Q: The target is a nucleotidyltransferase domain-containing protein from Gammaproteobacteria: MDTQLQQISQWLATQPDIRLAVGFGSVAEGTAKPDSDIDIAVRAEQPLDAERKMALIEGIASLAGRTVDLVDLARIGEPLRGEVLRGQRLFGSDEDWAEQMLRHIYDNEDFVPYVRRLLAERRERWLR

The starting antibody Fv, numbered sequentially along each chain, is: VH: QITLKESGPTLVKPTQTLTLTCTVSGFSVADRYIHWIRQPPGKALEWLGVIRTNGDKKYNAAFMSRLTITKDNSKNQVVLTMNNMDPVDTATYYCARNDYSSPVFHYWGQGTLVTVSS VL: DIQMTQSPSSLSASVGDRVTITCKASQDIGIFVAWYQQKPGKAPKLLIYDADKRATGVPDRFSGSGYGTDFTFTISSLQPEDIATYFCQQTLQFPFTFGQGTKLEIK

The predicted pose of the binder on its target:
């Protein structure tokens, strides 16, 4: 595991509003070049405002020593969500991870209409 | 106005169990992390642990075997339980809340001195 | 665990003096240090976080600097109300750890 990602994971875990953190892109895959960005995705209790997002970027950059691409999982769609989910979960509950996987499945263009219909039928019949 | 207040016994005998309650106002314990931190007389602060919004706990390994932190959202309270108290556990015990912007302690209770002695 | 070693353990200075306190981390902690003031019988008060950022309402005479393992806290012009113990905290990871403190007295 990348030592920079380990420190970033430890620090993000101390942030009271961060529920899930994911490393993705070339640094998480082990293919990064010296000037590659570090790609981090987070799910916070609330969608990040600009001030909070900048504070997180500054903190990650101080640990990584390189430019940071920070993604808010509450604000993105496809195909970026799919790219993030192929990354490395740094921390977060299985429930929070599964929420993102379900959003990915729902939003997949080739599958979404079928899945929406199936879940609507289950909801009507099995919600009790 | 955000406040935290520790309550419980001020004198405990060796081997007994300490129970302290942190009562908060101005916010809900359902929405914020609450930490327990202690300060032995004349010594550095020691972080004991945290309870998160979802009820998950993280304890300092040095105390983990005898420490339990629980909360009651309806009473807006967080409870520290520490078993098998020893005279070296004599300290002022604080509850504290960290801010969203950083894992620093902006809001503290007034603290309660707990003396462990025969 | 990350150890925070603070120096000096005590110091005396006159009103108007510049006061400097240092804190050394046992490993690289980036910018992740905070500084607190604690007056006798009171809970700590946050002064500085992220090495150099002042908390809300903290006077300009308090400042911090440093990166990696070596951190400095400065009072640019000491005031009578600054009599307290000052200490650092690493904010990088659990368990959070604190310096032993520096007692500041005024001559």
């Amino acid at each position: 595991m990348d030592t920079q990602l380990q420190q970033i994971s430890q620090w993000l875990a101390t942030q009271p509003d961060i529920r899930l953190a994911v490393g993705f892109g070339s640094v998480a895959e082990g293919t990064a070049k010296p000037d590659s960005d570090i790609d981090i995705a987070v799910r916070a209790e609330q969608p990040l405002d600009a001030e909070r997002k900048m504070a997180l970027i500054e903190g990650i950059a101080s640990l990584a020593g390189r430019t940071v691409d920070l993604v808010d999982l509450a604000r993105i769609g496809e195909p970026l969500r799919g790219e993030v989910l192929r990354g490395q979960r740094l921390f977060g509950s299985d429930e929070d991870w599964a929420e993102q996987m379900l959003r990915h499945i729902y939003d997949n263009e080739d599958f979404v209409p079928y899945v929406r219909r199936l879940l609507a039928e289950r909801r009507e019949r099995w919600l009790r | 106005q955000i406040t935290l207040k520790e309550s419980g016994p001020t004198l405990v005998k060796p081997t007994q169990t300490l129970t302290l309650t942190c009562t908060v106002s101005g916010f809900s314990v359902a929405d914020r992390y609450i930490h327990w931190i202690r300060q032995p007389p004349g010594k550095a602060l020691e972080w004991l642990g945290v309870i998160r919004t979802n009820g998950d706990k993280k304890y300092n390994a040095a105390f983990m075997s005898r420490l339990t932190i629980t909360k009651d959202n309806s009473k807006n309270q967080v409870v520290l339980t520490m078993n098998n108290m020893d005279p070296v556990d004599t300290a002022t015990y604080y509850c504290a809340r960290n801010d969203y912007s950083s894992p620093v302690f902006h809001y503290w209770g007034q603290g309660t001195l707990v003396t462990v002695s025969s | 665990d990350i150890q925070m070693t603070q120096s000096p353990s005590s110091l005396s200075a006159s009103v108007g003096d510049r006061v400097t306190i240092t804190c050394k981390a046992s490993q690289d902690i980036g910018i992740f240090v905070a500084w607190y003031q604690q007056k006798p019988g009171k809970a700590p008060k946050l002064l500085i976080y992220d090495a150099d950022k002042r908390a809300t309402g903290v006077p300009d005479r308090f400042s911090g600097s440093g990166y990696g393992t070596d951190f400095t806290f400065t009072i640019s012009s000491l005031q009578p109300e600054d009599i307290a113990t000052y200490f650092c905290q690493q904010t990088l990871q659990f368990p959070f750890t604190f310096g032993q403190g520096t007692k500041l007295e005024i001559k």

A: Every structure and every effect of a change described here is computed, not measured.

Q: As a first step, does heavy S101T make the binder–target association less stable?

A: No, predicted stability is about the same. In this CDR-H3 position, serine and threonine both only graze target Q15 and R52, so the extra methyl group seems to add little. The starting design remains the parent, the best design so far and the one each step builds on.

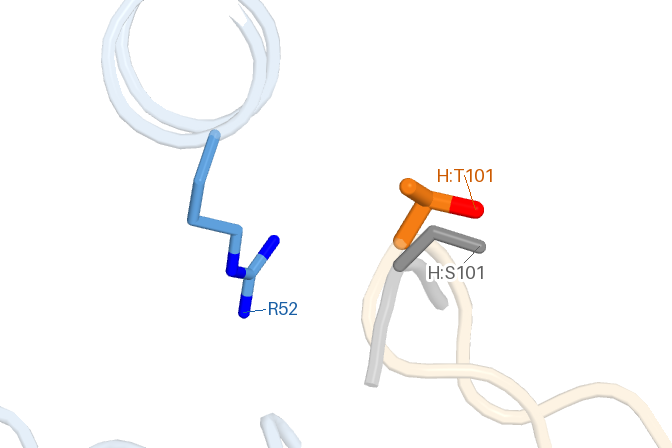
Heavy S101T beside target R52, with the old side chain gray, the new one orange and the target blue. In every panel, a dashed line is a polar contact in that particular model; some don't hold up in repeat predictions, and the text doesn't count them.

Q: Does heavy Y100K/light L92F leave the binder's affinity intact?

A: Yes, predicted affinity is essentially intact. In CDR-H3, heavy Y100 rests against target D17 and hydrogen-bonds through its backbone to target R52, whereas lysine only brushes target P16 and D17. In CDR-L3, phenylalanine keeps leucine's contacts with target W11 and L63 and adds Q7. Elsewhere, heavy S101 settles against target R52, and light K53 loses its salt bridge to target E58. Gains and losses may cancel, and neither change is kept.

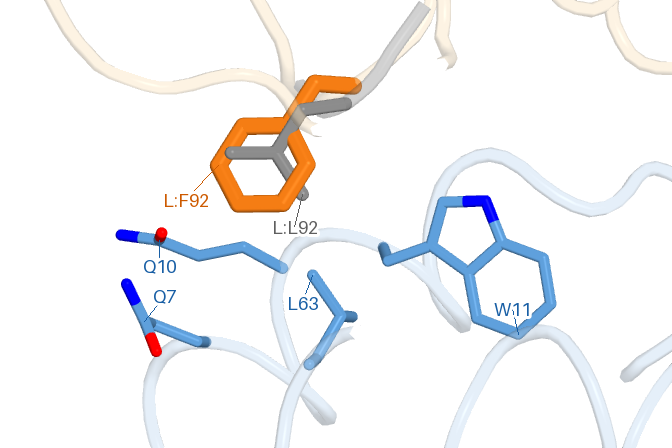
Light L92F among target Q7, Q10, W11 and L63.

Q: What's heavy D99T/S101G likely to do to binding?

A: Likely nothing, by the prediction. Heavy D99 hardly reaches target P16, and threonine finds no lasting contact. The glycine backbone hydrogen-bonds to target R52, but heavy Y100 loses its own bond to that arginine and its packing with target D17. The loop seems to trade one attachment for another, and the parent stays.

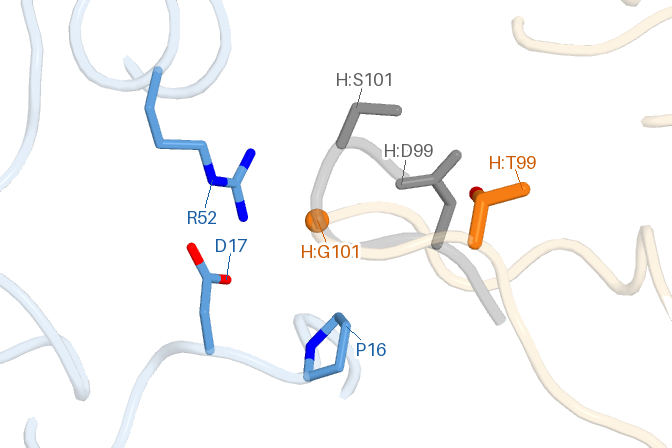
Heavy D99T/S101G with target P16, D17 and R52.

Q: Does light L92K make the association less stable?

A: No, the modelled association becomes more stable. Leucine offers only nonpolar contact with target W11 and L63. Lysine lies along target Q7 and L63 and hydrogen-bonds to Q7 and Q10 on a target helix. Its long carbon chain and polar tip probably suit this mixed surface, outweighing the hydrogen bonds lost from heavy T53 to target E45 and from heavy Y100 to target R52. This becomes the parent.

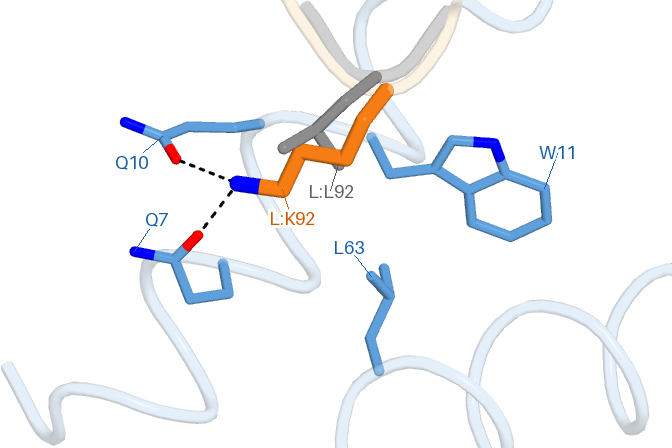
Light L92K among target Q7, Q10, W11 and L63.

Q: Does heavy S101L leave affinity intact?

A: No, predicted affinity drops. Serine in this parent already sits against target R52, and leucine does too, so the contacts don't explain the loss. Serine stays.

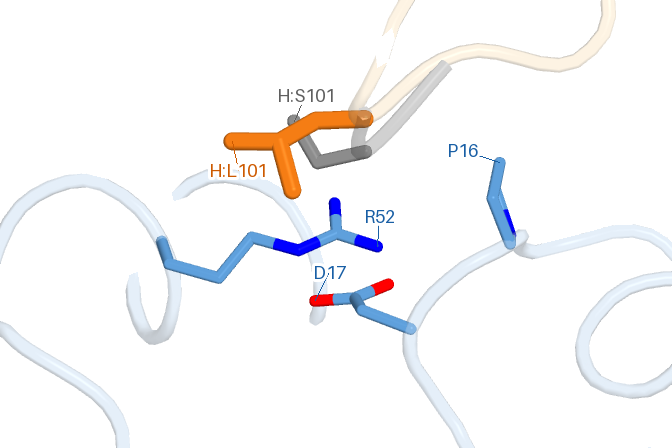
Heavy S101L near target P16, D17 and R52.

Q: What's heavy P103S likely to do to binding?

A: Likely enhance it, as modelled. The CDR-H3 proline leans on target T14, while serine instead hydrogen-bonds to target Q15 in the adjoining loop. The polar contact may be what helps, or the backbone may benefit from losing proline's constraint. The change joins light L92K in the parent.

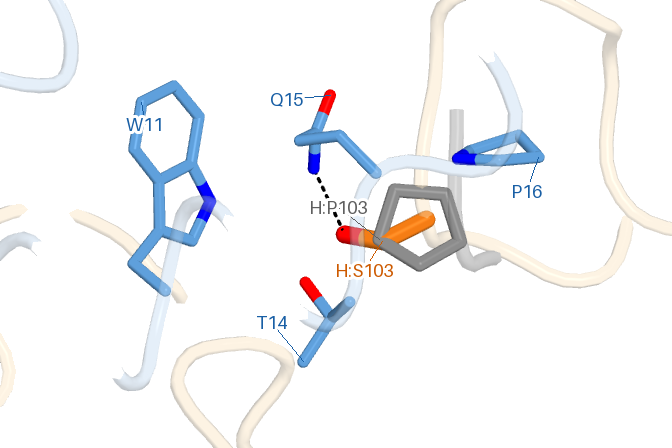
Heavy P103S with target W11, T14, Q15 and P16.

Q: Does light F94I destabilize the association?

A: Yes, it is predicted to be far less stable. In CDR-L3, light F94 lies against target T14. The isoleucine variant cannot be placed reliably on the target, so its contacts are unknown, though a smaller, branched side chain may be a poor substitute for the flat ring. The parent keeps phenylalanine.

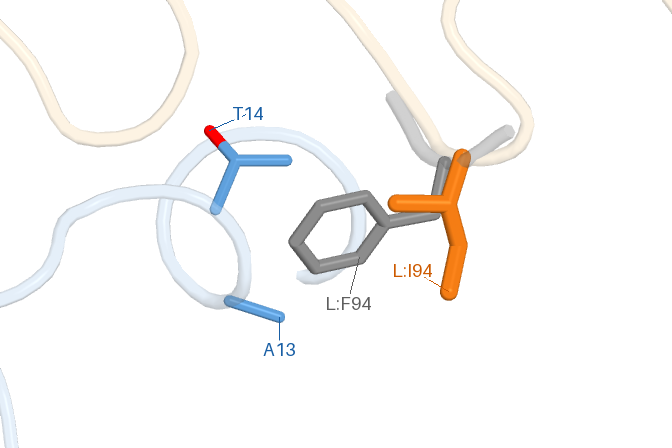
Light F94I, laid onto the parent's pose, beside target A13 and T14.

Q: Does heavy Y33W/S101T leave affinity intact?

A: No, predicted affinity actually increases. In CDR-H1, tyrosine covers target P16, and the larger tryptophan spans both T14 and P16. Threonine retains serine's packing and backbone hydrogen bond with target R52 and also reaches target D17. Light I31 gains a backbone hydrogen bond to target S62, while heavy R52 loses its bond to the backbone of target A13.

Broader packing plausibly explains the gain. Heavy S101T was neutral alone, but in a different parent, so neither change can take sole credit. Both are carried forward.

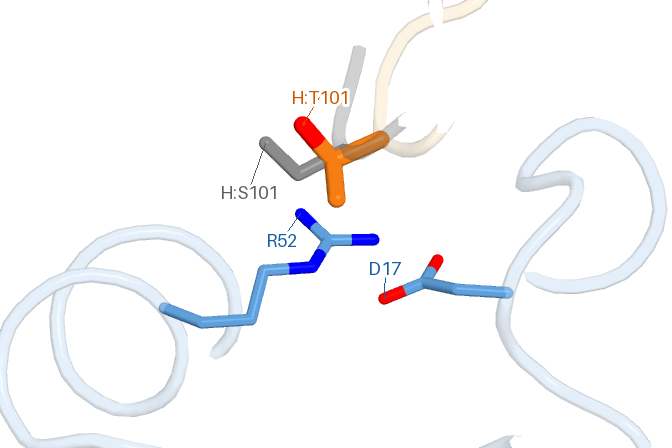
Heavy S101T beside target D17 and R52.

Q: What's light G30L likely to do to binding?

A: Likely diminish it, and the predicted loss is large. This CDR-L1 glycine only skims target S62 and L63. Leucine presses against both, but neighboring light I31 loses its packing with target E58 and S62 and its backbone hydrogen bond to S62. The added bulk probably shifts the loop along the target helix. Heavy R52 regains its bond to target A13 and heavy N98 meets target P16, evidently without compensating. Glycine stays.

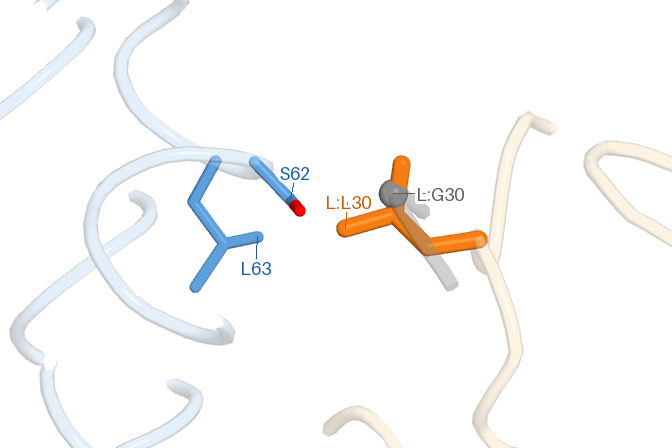
Light G30L beside target S62 and L63.

Q: Does heavy N98F/light F32I make the association less stable?

A: Yes, the computed association is much less stable. Heavy N98 in CDR-H3 only grazes target T14 and P16, while light F32 in CDR-L1 nestles against target W11, G59 and L63. The variant has no trustworthy placement on the target. Removing the light-chain ring could weaken that nonpolar patch, and adding one to the heavy chain could cause crowding, but this step cannot separate them. Neither is kept.

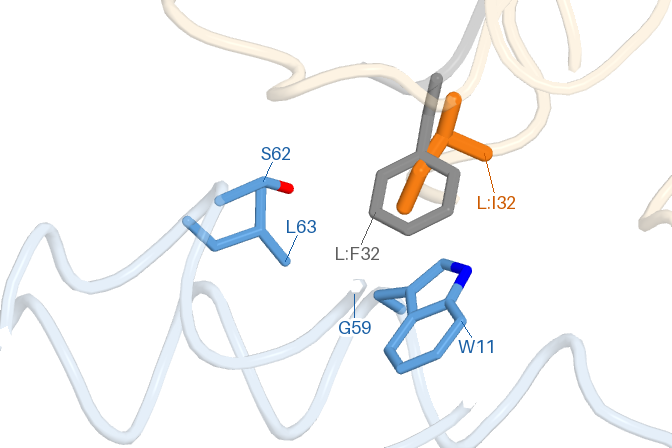
Light F32I, laid onto the parent's pose, with target W11, G59, S62 and L63.

Q: Does affinity hold up with light K92W?

A: No, it is predicted to drop. Tryptophan keeps the packing with target Q7 and L63 and adds W11, but lysine's hydrogen bonds to target Q7 and Q10 give way to a bond with the Q7 backbone. Although light Q93 picks up a bond to target Q10, lysine's polar reach seems more useful here than extra nonpolar surface. The parent keeps lysine.

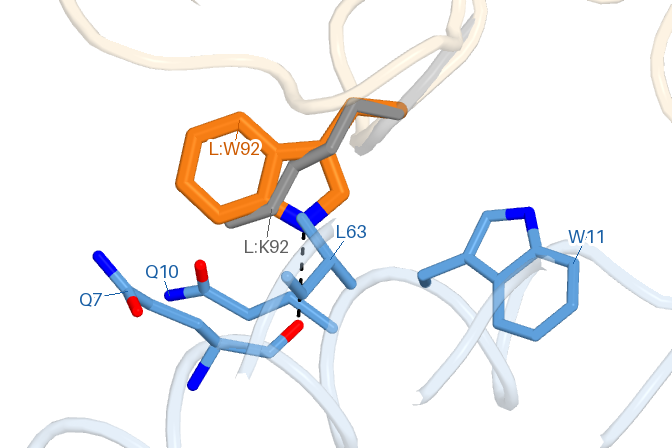
Light K92W among target Q7, Q10, W11 and L63.

Q: What's heavy D99T alone likely to do?

A: Likely nothing, as predicted binding is about the same. Aspartate and threonine both make only glancing contact with target P16, which suggests that the charge here matters little. The parent is unchanged.

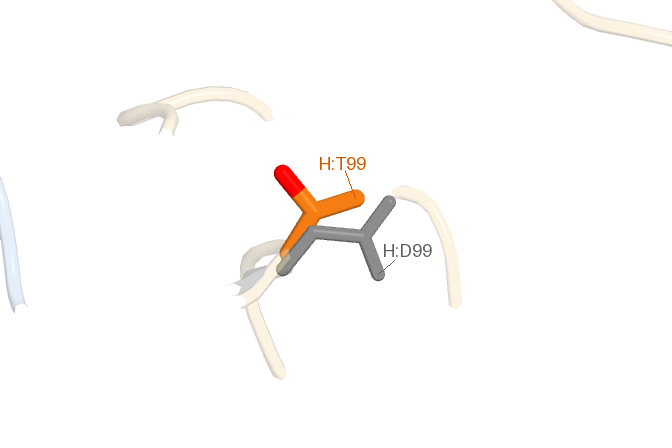
Heavy D99T, with no target residue close enough to be drawn.

Q: Does light F32W make the complex less stable?

A: Yes, far less stable in the prediction. Tryptophan meets target W11, G59 and L63, as phenylalanine does, and even adds a hydrogen bond to target S62. The contacts don't account for the loss, although the site may be particular about ring size and shape. Phenylalanine stays.

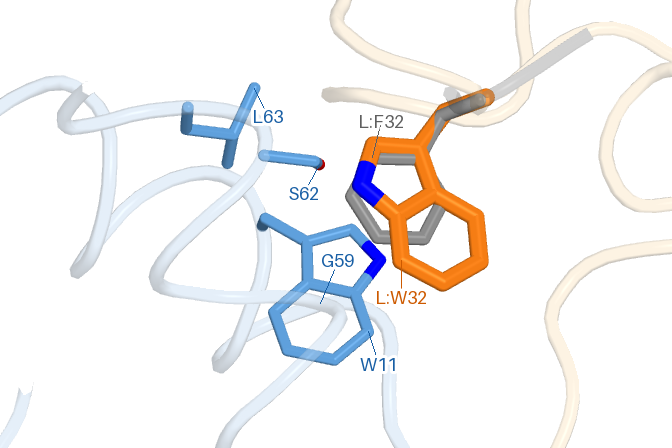
Light F32W with target W11, G59, S62 and L63.

Q: Does heavy N98G/T101Y leave affinity intact?

A: No, modelled affinity actually rises. Glycine gives up asparagine's faint contacts with target T14 and P16. Tyrosine, like threonine, lies against target D17 and R52 and bonds to that arginine through its backbone. Heavy S103 gains a hydrogen bond to the backbone of target T14, while heavy Y100 loses contact with target E45. Glycine may let the loop resettle, and an aromatic ring often suits an arginine neighbor, but the credit belongs to the pair. Both enter the parent.

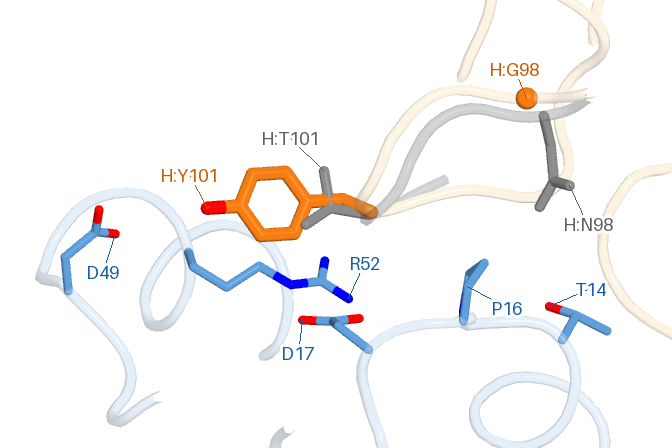
Heavy N98G/T101Y with target T14, P16, D17, D49 and R52.

Q: What's heavy Y101I/light G30T likely to do to binding?

A: Likely diminish it, by the prediction. Isoleucine still meets target D17 and R52 but lacks the backbone hydrogen bond. Threonine packs against target S62 and L63, which glycine only skims, and hydrogen-bonds to S62, yet light I31 again loses its hold on target E58 and S62. That echoes light G30L, though either change could be responsible here. Neither is kept.

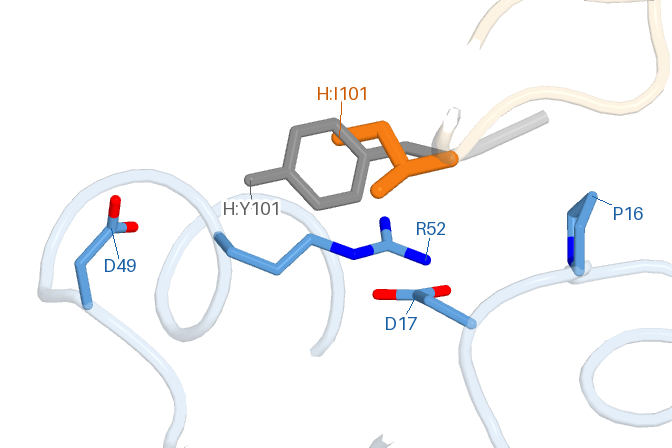
Heavy Y101I with target P16, D17, D49 and R52.

Q: Which design comes out best overall?

A: The one carrying heavy Y33W/N98G/S101Y/P103S and light L92K. It is predicted to bind far better than the start, with a confidently modelled interface: VH: QITLKESGPTLVKPTQTLTLTCTVSGFSVADRWIHWIRQPPGKALEWLGVIRTNGDKKYNAAFMSRLTITKDNSKNQVVLTMNNMDPVDTATYYCARGDYYSSVFHYWGQGTLVTVSS VL: DIQMTQSPSSLSASVGDRVTITCKASQDIGIFVAWYQQKPGKAPKLLIYDADKRATGVPDRFSGSGYGTDFTFTISSLQPEDIATYFCQQTKQFPFTFGQGTKLEIK

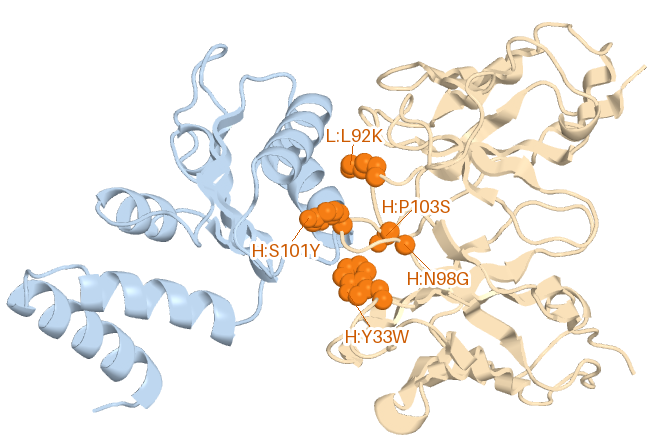
The whole final complex, with the target pale blue, the binder pale orange and the side chains that differ from the start as orange spheres.

Q: What does this target want from a binder?

A: The predictions favor aromatic rings around target T14 to P16, supplied by heavy W33 and light F94 and F96, with a small hydrogen-bonding residue, heavy S103, alongside. At target D17 and R52, they favor heavy Y101, with its packing and backbone hydrogen bond, in combination with heavy G98.

Along the target helices, they favor light F32 against target W11, G59 and L63, and the long, polar-tipped light K92 at target Q7 and Q10. Glycine at light 30 appears to let light I31 engage target E58 and S62, supported by light K53's salt bridge to the former and framework light Y67's hydrogen bond to the latter's backbone.

They disfavor added bulk at light 30, tryptophan at light 32 or 92, isoleucine at light 94, and leucine, perhaps also isoleucine, at heavy 101. Extra contacts alone do not ensure better predicted binding, especially when a neighbor loses its own.